# A nanobody against an F-box associated domain-containing protein

Our target is an F-box associated domain-containing protein from Caenorhabditis remanei.

Target sequence: MDGREIMMFKSSLTSNNIDTFLKHWLAGGSPRLKLFSAKTINFDLDALFADINVVFVEGLRQYTSPFQIKYRFSFGYDLRREDGVTATVFYRPDGETIIAVWPEIVCYC

Starting nanobody, numbered sequentially along the chain: QVQLVESGGALVQPGGSLRLSCAASGFTISTYLSRWYRQAPGKEREWVAGMGPDPDDTSYEDSVKGRFTISRDDARNTVYLQMNSLKPEDTAVYYCNVFRRRSYWGQGTQVTVSS

This is the structural model for those sequences.
């Protein structure tokens, strides 16, 4: 589980389930994760980010997953882990919640 | 002031059609994720259809595919749900949800499909 780059759930998850996963990831769990996707039941934006610091960011962005799936989204919720890795949570019209982990750019500057 | 007002719910016979409207005021609906939900008596509110800011970015719950169409009129700041080939199991209160930084819900409109 923790070695996966892509986690795509066939069954639905609650907002509380996703909140628990985000806390796991922020604490260093699932260290190879690049893409998480699940349909969300009982959608509740406040529950999903309970006790999590997120920054709402507007603007068109594109994310390309390891399998070259391209996502375009007009807004999202940005997360920064203590080690500097960043991720964006965004939503699809079909009820999916997406967690996209951005590539870490190694800078020797 | 932000408002969402649903309308168009009615009593119709099986096989009939209805168009639901969700009119927004106080914000530009085209920048939001728009969704239709429905709730039948004794059941949880379930997702029916959704549309992103791009009007071609649409999705449908399996039981309504090919029968329901979500659309948007930006000049009227309104999202629609065209419901065709209505069945008794489509009977529910239909809710409009729009979502960006915050989430807004309408009050719901009753659709009843009965002979």
């Amino acid at each position: 589980m923790d070695g996966r780059e892509i986690m795509m759930f066939k069954s639905s998850l609650t907002s509380n389930n996703i909140d628990t996963f985000l806390k796991h990831w922020l604490a260093g769990g699932s260290p190879r994760l690049k893409l998480f996707s699940a349909k969300t039941i009982n959608f509740d934006l406040d529950a999903l980010f309970a006790d999590i610091n997120v920054v709402f960011v507007e603007g068109l962005r594109q994310y390309t997953s390891p399998f070259q799936i391209k996502y375009r989204f007009s807004f999202g919720y940005d997360l920064r882990r203590e080690d500097g890795v960043t991720a964006t949570v965004f939503y699809r019209p079909d009820g999916e919640t997406i967690i996209a982990v951005w590539p870490e750019i190694v800078c020797y500057c | 002031q932000v408002q969402l007002v649903e309308s168009g719910g009615a009593l119709v016979q099986p096989g009939g059609s209805l168009r639901l409207s969700c009119a927004a005021s106080g914000f530009t609906i085209s920048t939001y994720l728009s969704r239709w939900y429905r709730q039948a008596p004794g059941k949880e509110r379930e997702w029916v259809a959704g549309m992103g800011p791009d009007p071609d970015d649409t999705s449908y719950e399996d039981s309504v595919k090919g029968r329901f169409t979500i659309s948007r009129d930006d000049a009227r700041n309104t999202v629609y749900l065209q419901m065709n080939s209505l069945k008794p199991e489509d009977t529910a209160v239909y809710y409009c949800n729009v979502f960006r930084r915050r989430s807004y819900w309408g009050q719901g409109t009753q659709v009843t499909v009965s002979s």

Every structure and binding effect we discuss comes from computation, not from measurement at the bench.

## CDR1 and CDR2

We begin with R35K/G50S/G52W, and the binder is predicted to fall far below the baseline, our starting design. Its Arg35 donates a hydrogen bond to the backbone of target Arg92, while both glycines just graze target Pro93. The mutant has no reliable pose, so lost reach and added bulk are both only suspects.

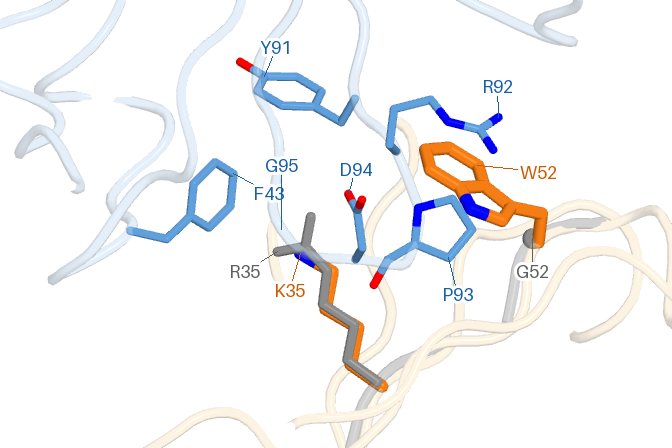
R35K and G52W laid onto the earlier pose near target Arg92 and Pro93, with old side chains gray, new ones orange and target residues blue. Throughout, dashed lines are the polar contacts of just the one model drawn; the text follows the consensus of the predictions, so the two can differ.

## CDR3 and the target's aromatic residues

For binding to the target, F99I is predicted to be beneficial, and it becomes our baseline. Phenylalanine rests against target Phe43, Phe75 and Tyr91; isoleucine gives up Phe75. The binder's Arg35 hydrogen bond also goes, but new ones join its Arg101 backbone to target Tyr77 and its Trp105 to the backbone of target Phe43. Perhaps removing the ring lets the loop settle closer.

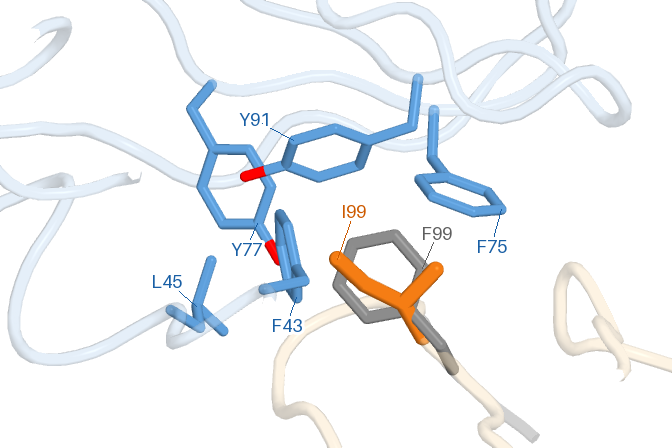
F99I among target Phe43, Phe75 and Tyr91.

The R101Y mutation compromises predicted affinity. Tyrosine keeps arginine's contact with target Phe56 and the backbone hydrogen bond to Tyr77. Farther along, though, binder Ser103 leaves target Leu45 and binder Trp105 loses its hydrogen bond, suggesting that the ring disturbs the loop.

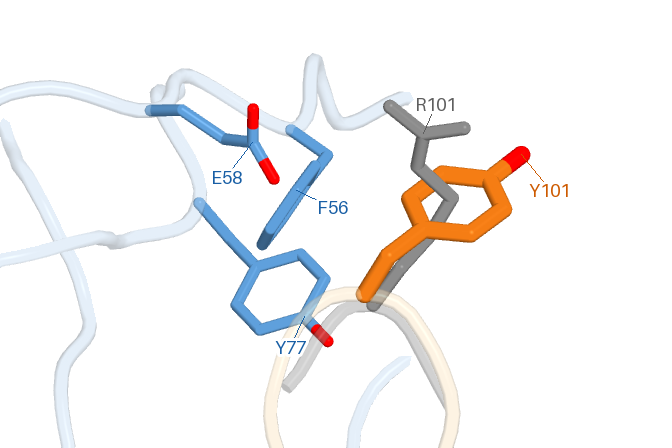
R101Y beside target Phe56 and Tyr77.

We assess L33R/I99L/R101K, and the modelled binder badly underperforms the baseline. No dependable pose emerges. Binder Leu33 normally lies against target Tyr91, Arg92 and Pro93, where a positive charge could be unwelcome, but we cannot separate that from the other mutations.

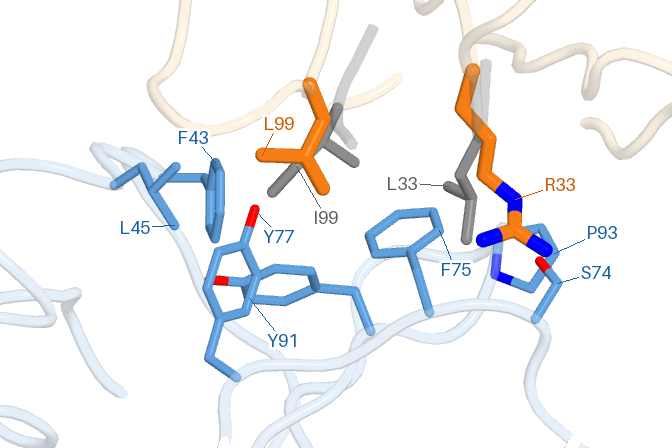
I99L and L33R with target Phe43, Phe75, Tyr91 and Pro93.

## CDR1 and CDR2 around target Phe75 and Pro93

L33F is computed to harm binding. Phenylalanine retains leucine's partners and adds target Phe75, yet binder Arg101 loses its backbone hydrogen bond to target Tyr77. The extra bulk may come at CDR3's expense.

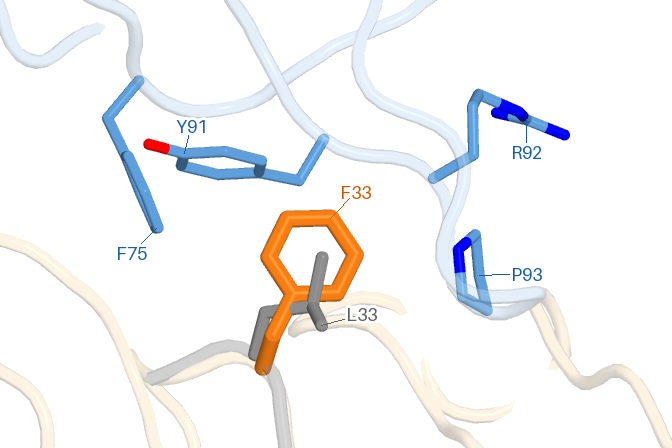
L33F against target Phe75, Tyr91, Arg92 and Pro93.

The T31P/G50L/S103A mutations severely compromise predicted affinity. In the binder, Pro31 gains a backbone hydrogen bond to target Ser74, Leu50 presses on target Tyr91 and Pro93, and Ala103 nearly leaves target Leu45. The pose shifts, and framework Trp47 loses its packing and hydrogen bond with target Pro93. Leucine may act as a wedge, though it is not tested alone.

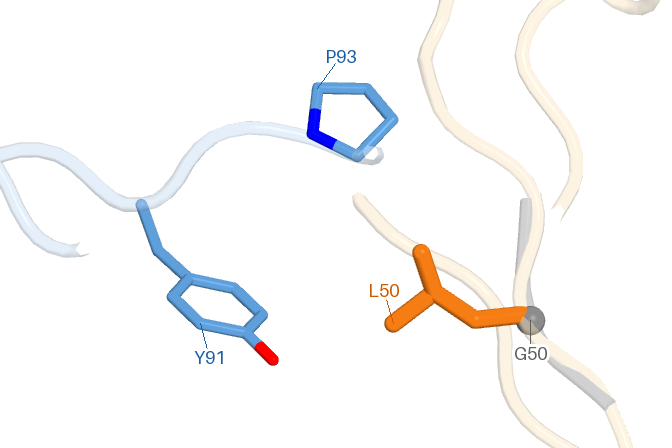
G50L by target Tyr91 and Pro93, with the old binder laid onto the new pose.

With P53A, the binder is predicted to perform much like the baseline, which we keep. Proline only brushes target Ser74 and Phe75, and alanine makes no consistent contact, so there seems little to lose. Binder Trp105 also drops its hydrogen bond, without evident cost.

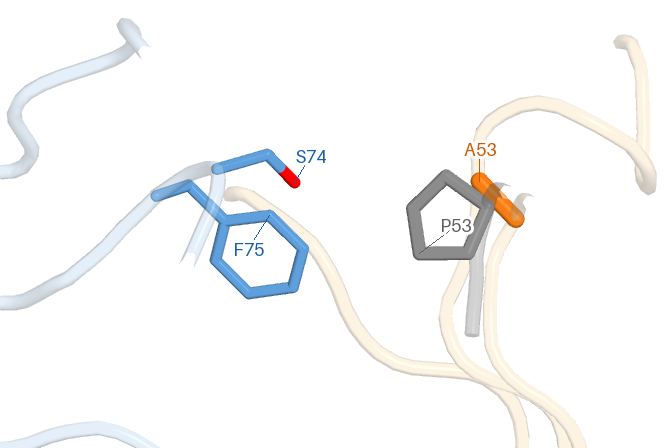
P53A near target Ser74 and Phe75.

## Along CDR3

For predicted binding, R100N/R101M/R102W is harmful. Binder Arg100 forms a salt bridge with target Glu58 and lies on Phe56 and Phe75; asparagine keeps only the backbone hydrogen bond to Tyr77. Binder Met101 still meets target Phe56 but loses its own bond to Tyr77, and Trp102 hardly reaches the target. The missing salt bridge is a plausible cause, but not an isolated one.

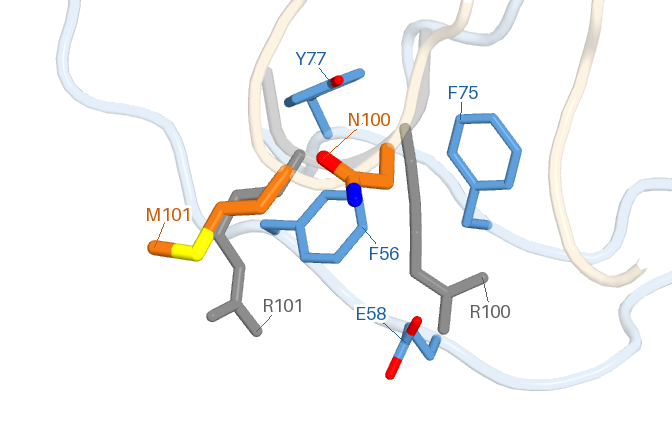
R100N and R101M facing target Phe56, Glu58, Phe75 and Tyr77.

The S103N mutation lowers computed affinity. Serine sits on target Leu45, and asparagine reaches Phe43 as well, but the hydrogen bonds from binder Arg101 to target Tyr77 and from binder Trp105 to target Phe43 disappear. A polar amide may fit this hydrophobic spot poorly.

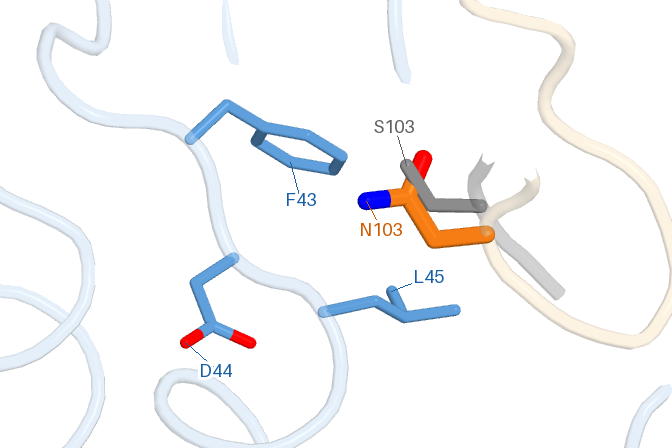
S103N beside target Phe43, Asp44 and Leu45.

We assess S103P, and this binder underperforms the baseline in the model. Proline holds on to target Leu45, but binder Trp105 loses both its packing and its hydrogen bond with target Phe43. The constrained backbone may pull that neighbor away.

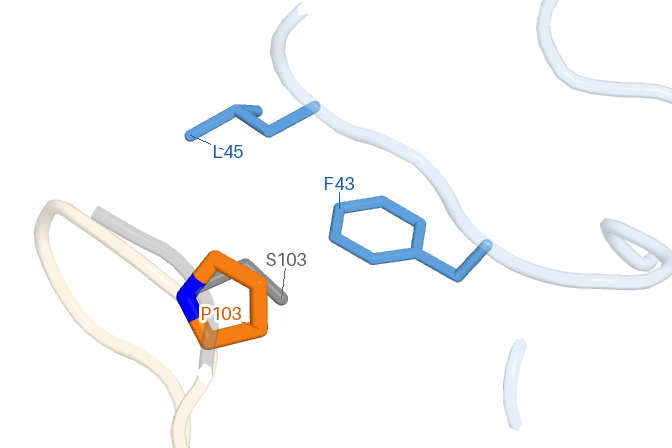
S103P beside target Phe43 and Leu45.

## Between target Phe43 and Pro93

R35Y/G50Y/S103T is predicted to be inconsequential, so the baseline stands. Where binder Arg35 makes only glancing contacts, tyrosine meets target Phe43 and Pro93 and hydrogen-bonds to the Arg92 backbone. Binder Tyr50 reaches target Pro93, and Thr103 stays on target Leu45. Meanwhile binder Leu33 trades target Tyr91, Arg92 and Pro93 for Phe75, so gains and losses may cancel. Bulk at position 50 can evidently be accommodated.

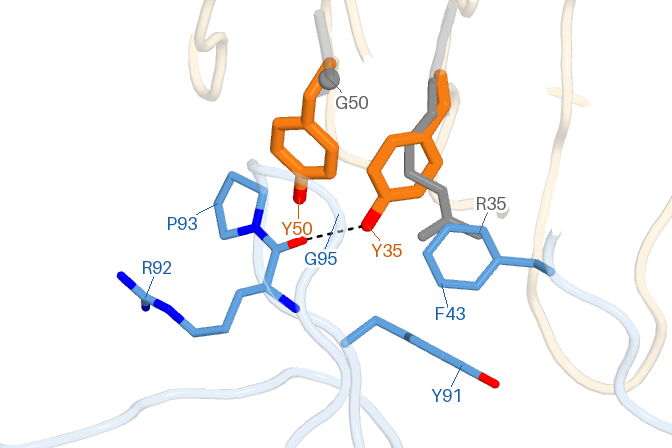
R35Y and G50Y with target Phe43, Arg92 and Pro93.

The I99M mutation weakens predicted affinity. Methionine meets target Phe43 and Tyr91, just as isoleucine does. Elsewhere, binder Pro53 gains packing while Trp47, Ser59 and Ser103 lose some, hinting that the binder sits a little differently.

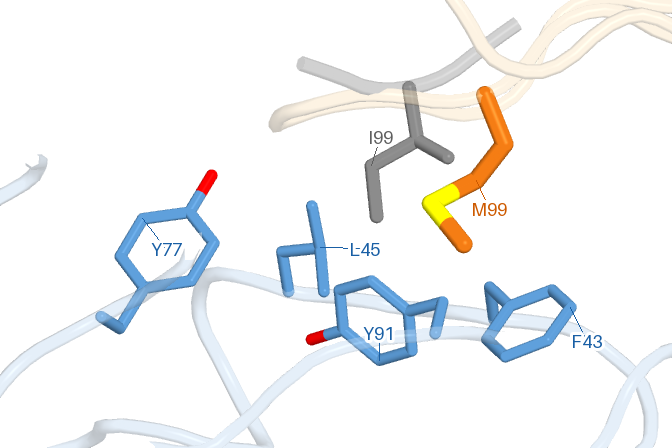
I99M among target Phe43, Leu45, Tyr77 and Tyr91.

## CDR2 and the rim of the interface

We assess G52N/S59I/S103P, and the binder is predicted to outperform the baseline, which it now replaces. Its Asn52 closes on target Pro93, its Ile59 keeps Pro93 while releasing Asp94, and its Pro103 moves from target Leu45 to Phe43. Binder Arg35 also settles on target Pro93 and Gly95, although CDR3 loses its backbone hydrogen bonds to target Tyr77. Since S103P alone was unfavorable, better coverage of Pro93 is an appealing explanation, but the mutations may depend on each other.

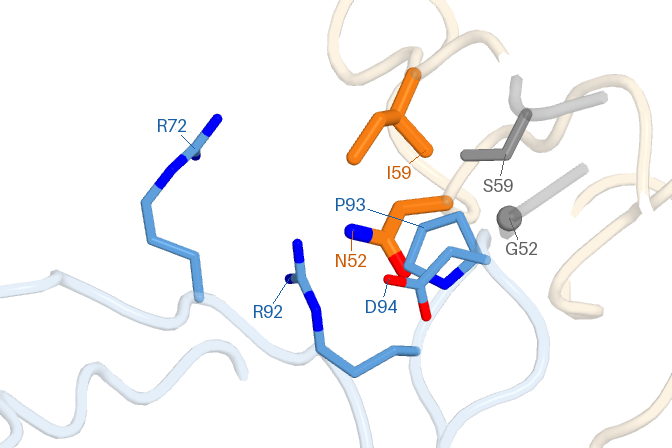
S59I and G52N near target Arg72, Arg92, Pro93 and Asp94.

P53V is computed to benefit binding, and we carry it forward. Valine, like proline in this background, rests on target Ser74. Binder Leu33 gains target Phe75, while it and Trp47 lose packing on target Pro93. A freer backbone may help, but the contacts give no clear explanation.

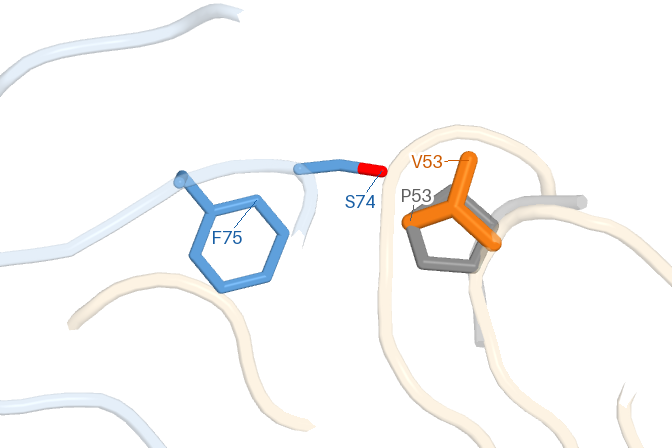
P53V beside target Ser74 and Phe75.

The T31S mutation compromises modelled affinity. Threonine and serine both merely skim target Phe75, and the only other difference is that binder Arg45 gains target Ile41. These contacts do not account for the decline.

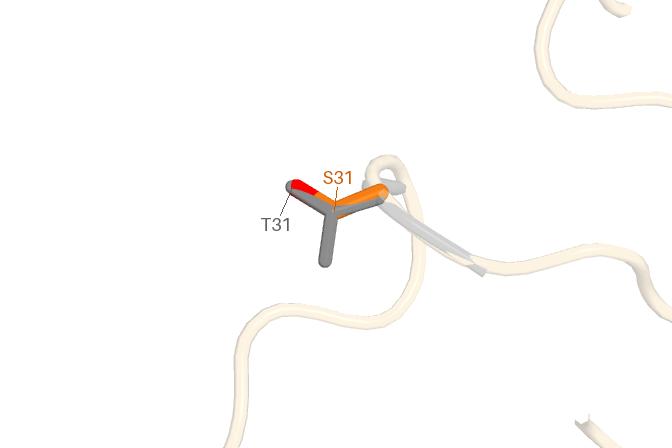
T31S, with no target residue close enough to be drawn.

We assess the reversion I59S, and the binder is predicted to underperform the baseline. Isoleucine lies against target Pro93, whereas serine scarcely reaches it. Binder Leu33 and Trp47 regain Pro93, and binder Asp57 forms a salt bridge with target Arg92, yet that does not compensate. This isolates Ile59 as useful, probably because its nonpolar side chain covers the proline ring.

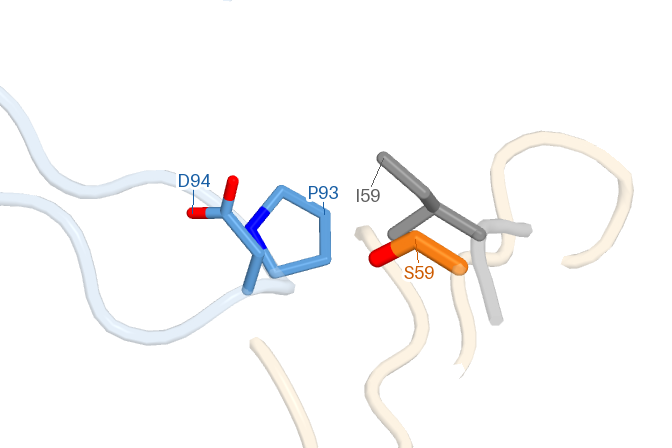
I59S near target Pro93 and Asp94.

## CDR3 near target Glu58 and Tyr91

For binding, D57W/I99M/R100Y is expected to be harmful. Binder Asp57 has no stable partner, while tryptophan reaches target Arg72. Binder Met99 keeps target Phe43 and Tyr91. Binder Tyr100 adds target Phe56 but exchanges the Glu58 salt bridge for a hydrogen bond. Losing that charge pair may matter, though the tryptophan could also be responsible.

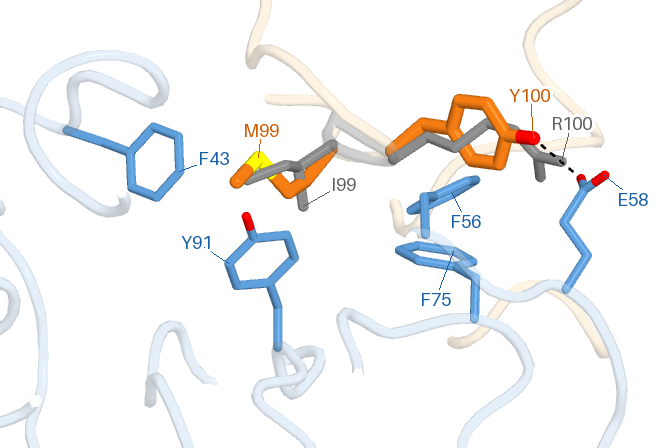
R100Y and I99M with target Phe43, Phe56, Glu58, Phe75 and Tyr91.

On this baseline, I99M alone spares predicted affinity, and we retain isoleucine. Both side chains meet target Phe43 and Tyr91. Binder Ile59 gains target Asp94, while binder Leu33 leaves target Phe75 and binder Arg101 loses a backbone hydrogen bond to target Tyr91. Methionine's earlier cost apparently depends on context, and the previous mutant's decline more likely involves D57W or R100Y.

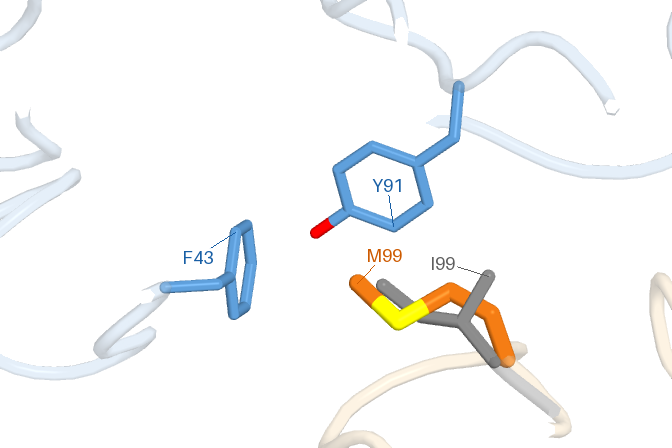
I99M beside target Phe43 and Tyr91.

## What the target wants

Our best design carries G52N/P53V/S59I/F99I/S103P. It is predicted to bind far better than the start, with a confidently modelled interface.

Final sequence: QVQLVESGGALVQPGGSLRLSCAASGFTISTYLSRWYRQAPGKEREWVAGMNVDPDDTIYEDSVKGRFTISRDDARNTVYLQMNSLKPEDTAVYYCNVIRRRPYWGQGTQVTVSS

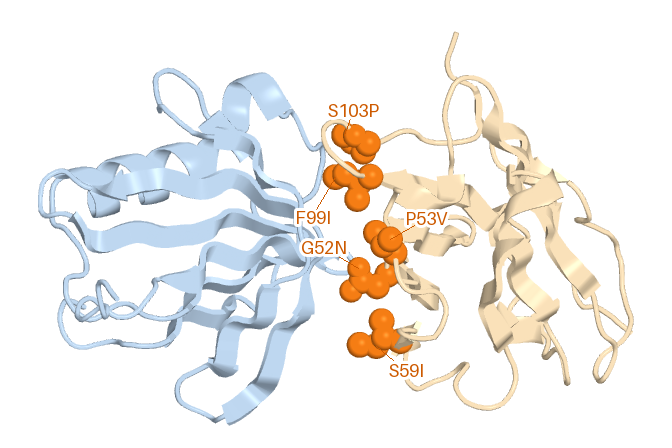
The final complex, with the target pale blue, the binder pale orange and side chains that differ from the start as orange spheres.

The predictions favor aliphatic side chains against this target's aromatic residues: isoleucine at binder position 99 on Phe43 and Tyr91, and leucine at 33 on Phe75, Tyr91 and Arg92. They also favor covering target Pro93, most clearly with binder Ile59, alongside Asn52 and Arg35. Binder Arg35, Trp47 and Asn52 supply hydrogen bonds to the backbones of target Arg92, Pro93 and Arg72, respectively, while binder Val53 rests on target Ser74.

In CDR3, the predictions favor keeping the arginines. Arg100 pairs with target Glu58, Arg101 lies on target Phe56, and Arg102 pairs with target Asp46 in the final model, although only Arg101 is tested alone. Binder Pro103 meets target Phe43, but succeeds only together with the CDR2 mutations.

The models argue against phenylalanine at binder positions 33 and 99, tyrosine at 101, asparagine at 103, and serine at 31 or 59. They also caution against judging a mutation by its new contacts alone, since several mutants gain partners and still lose predicted affinity.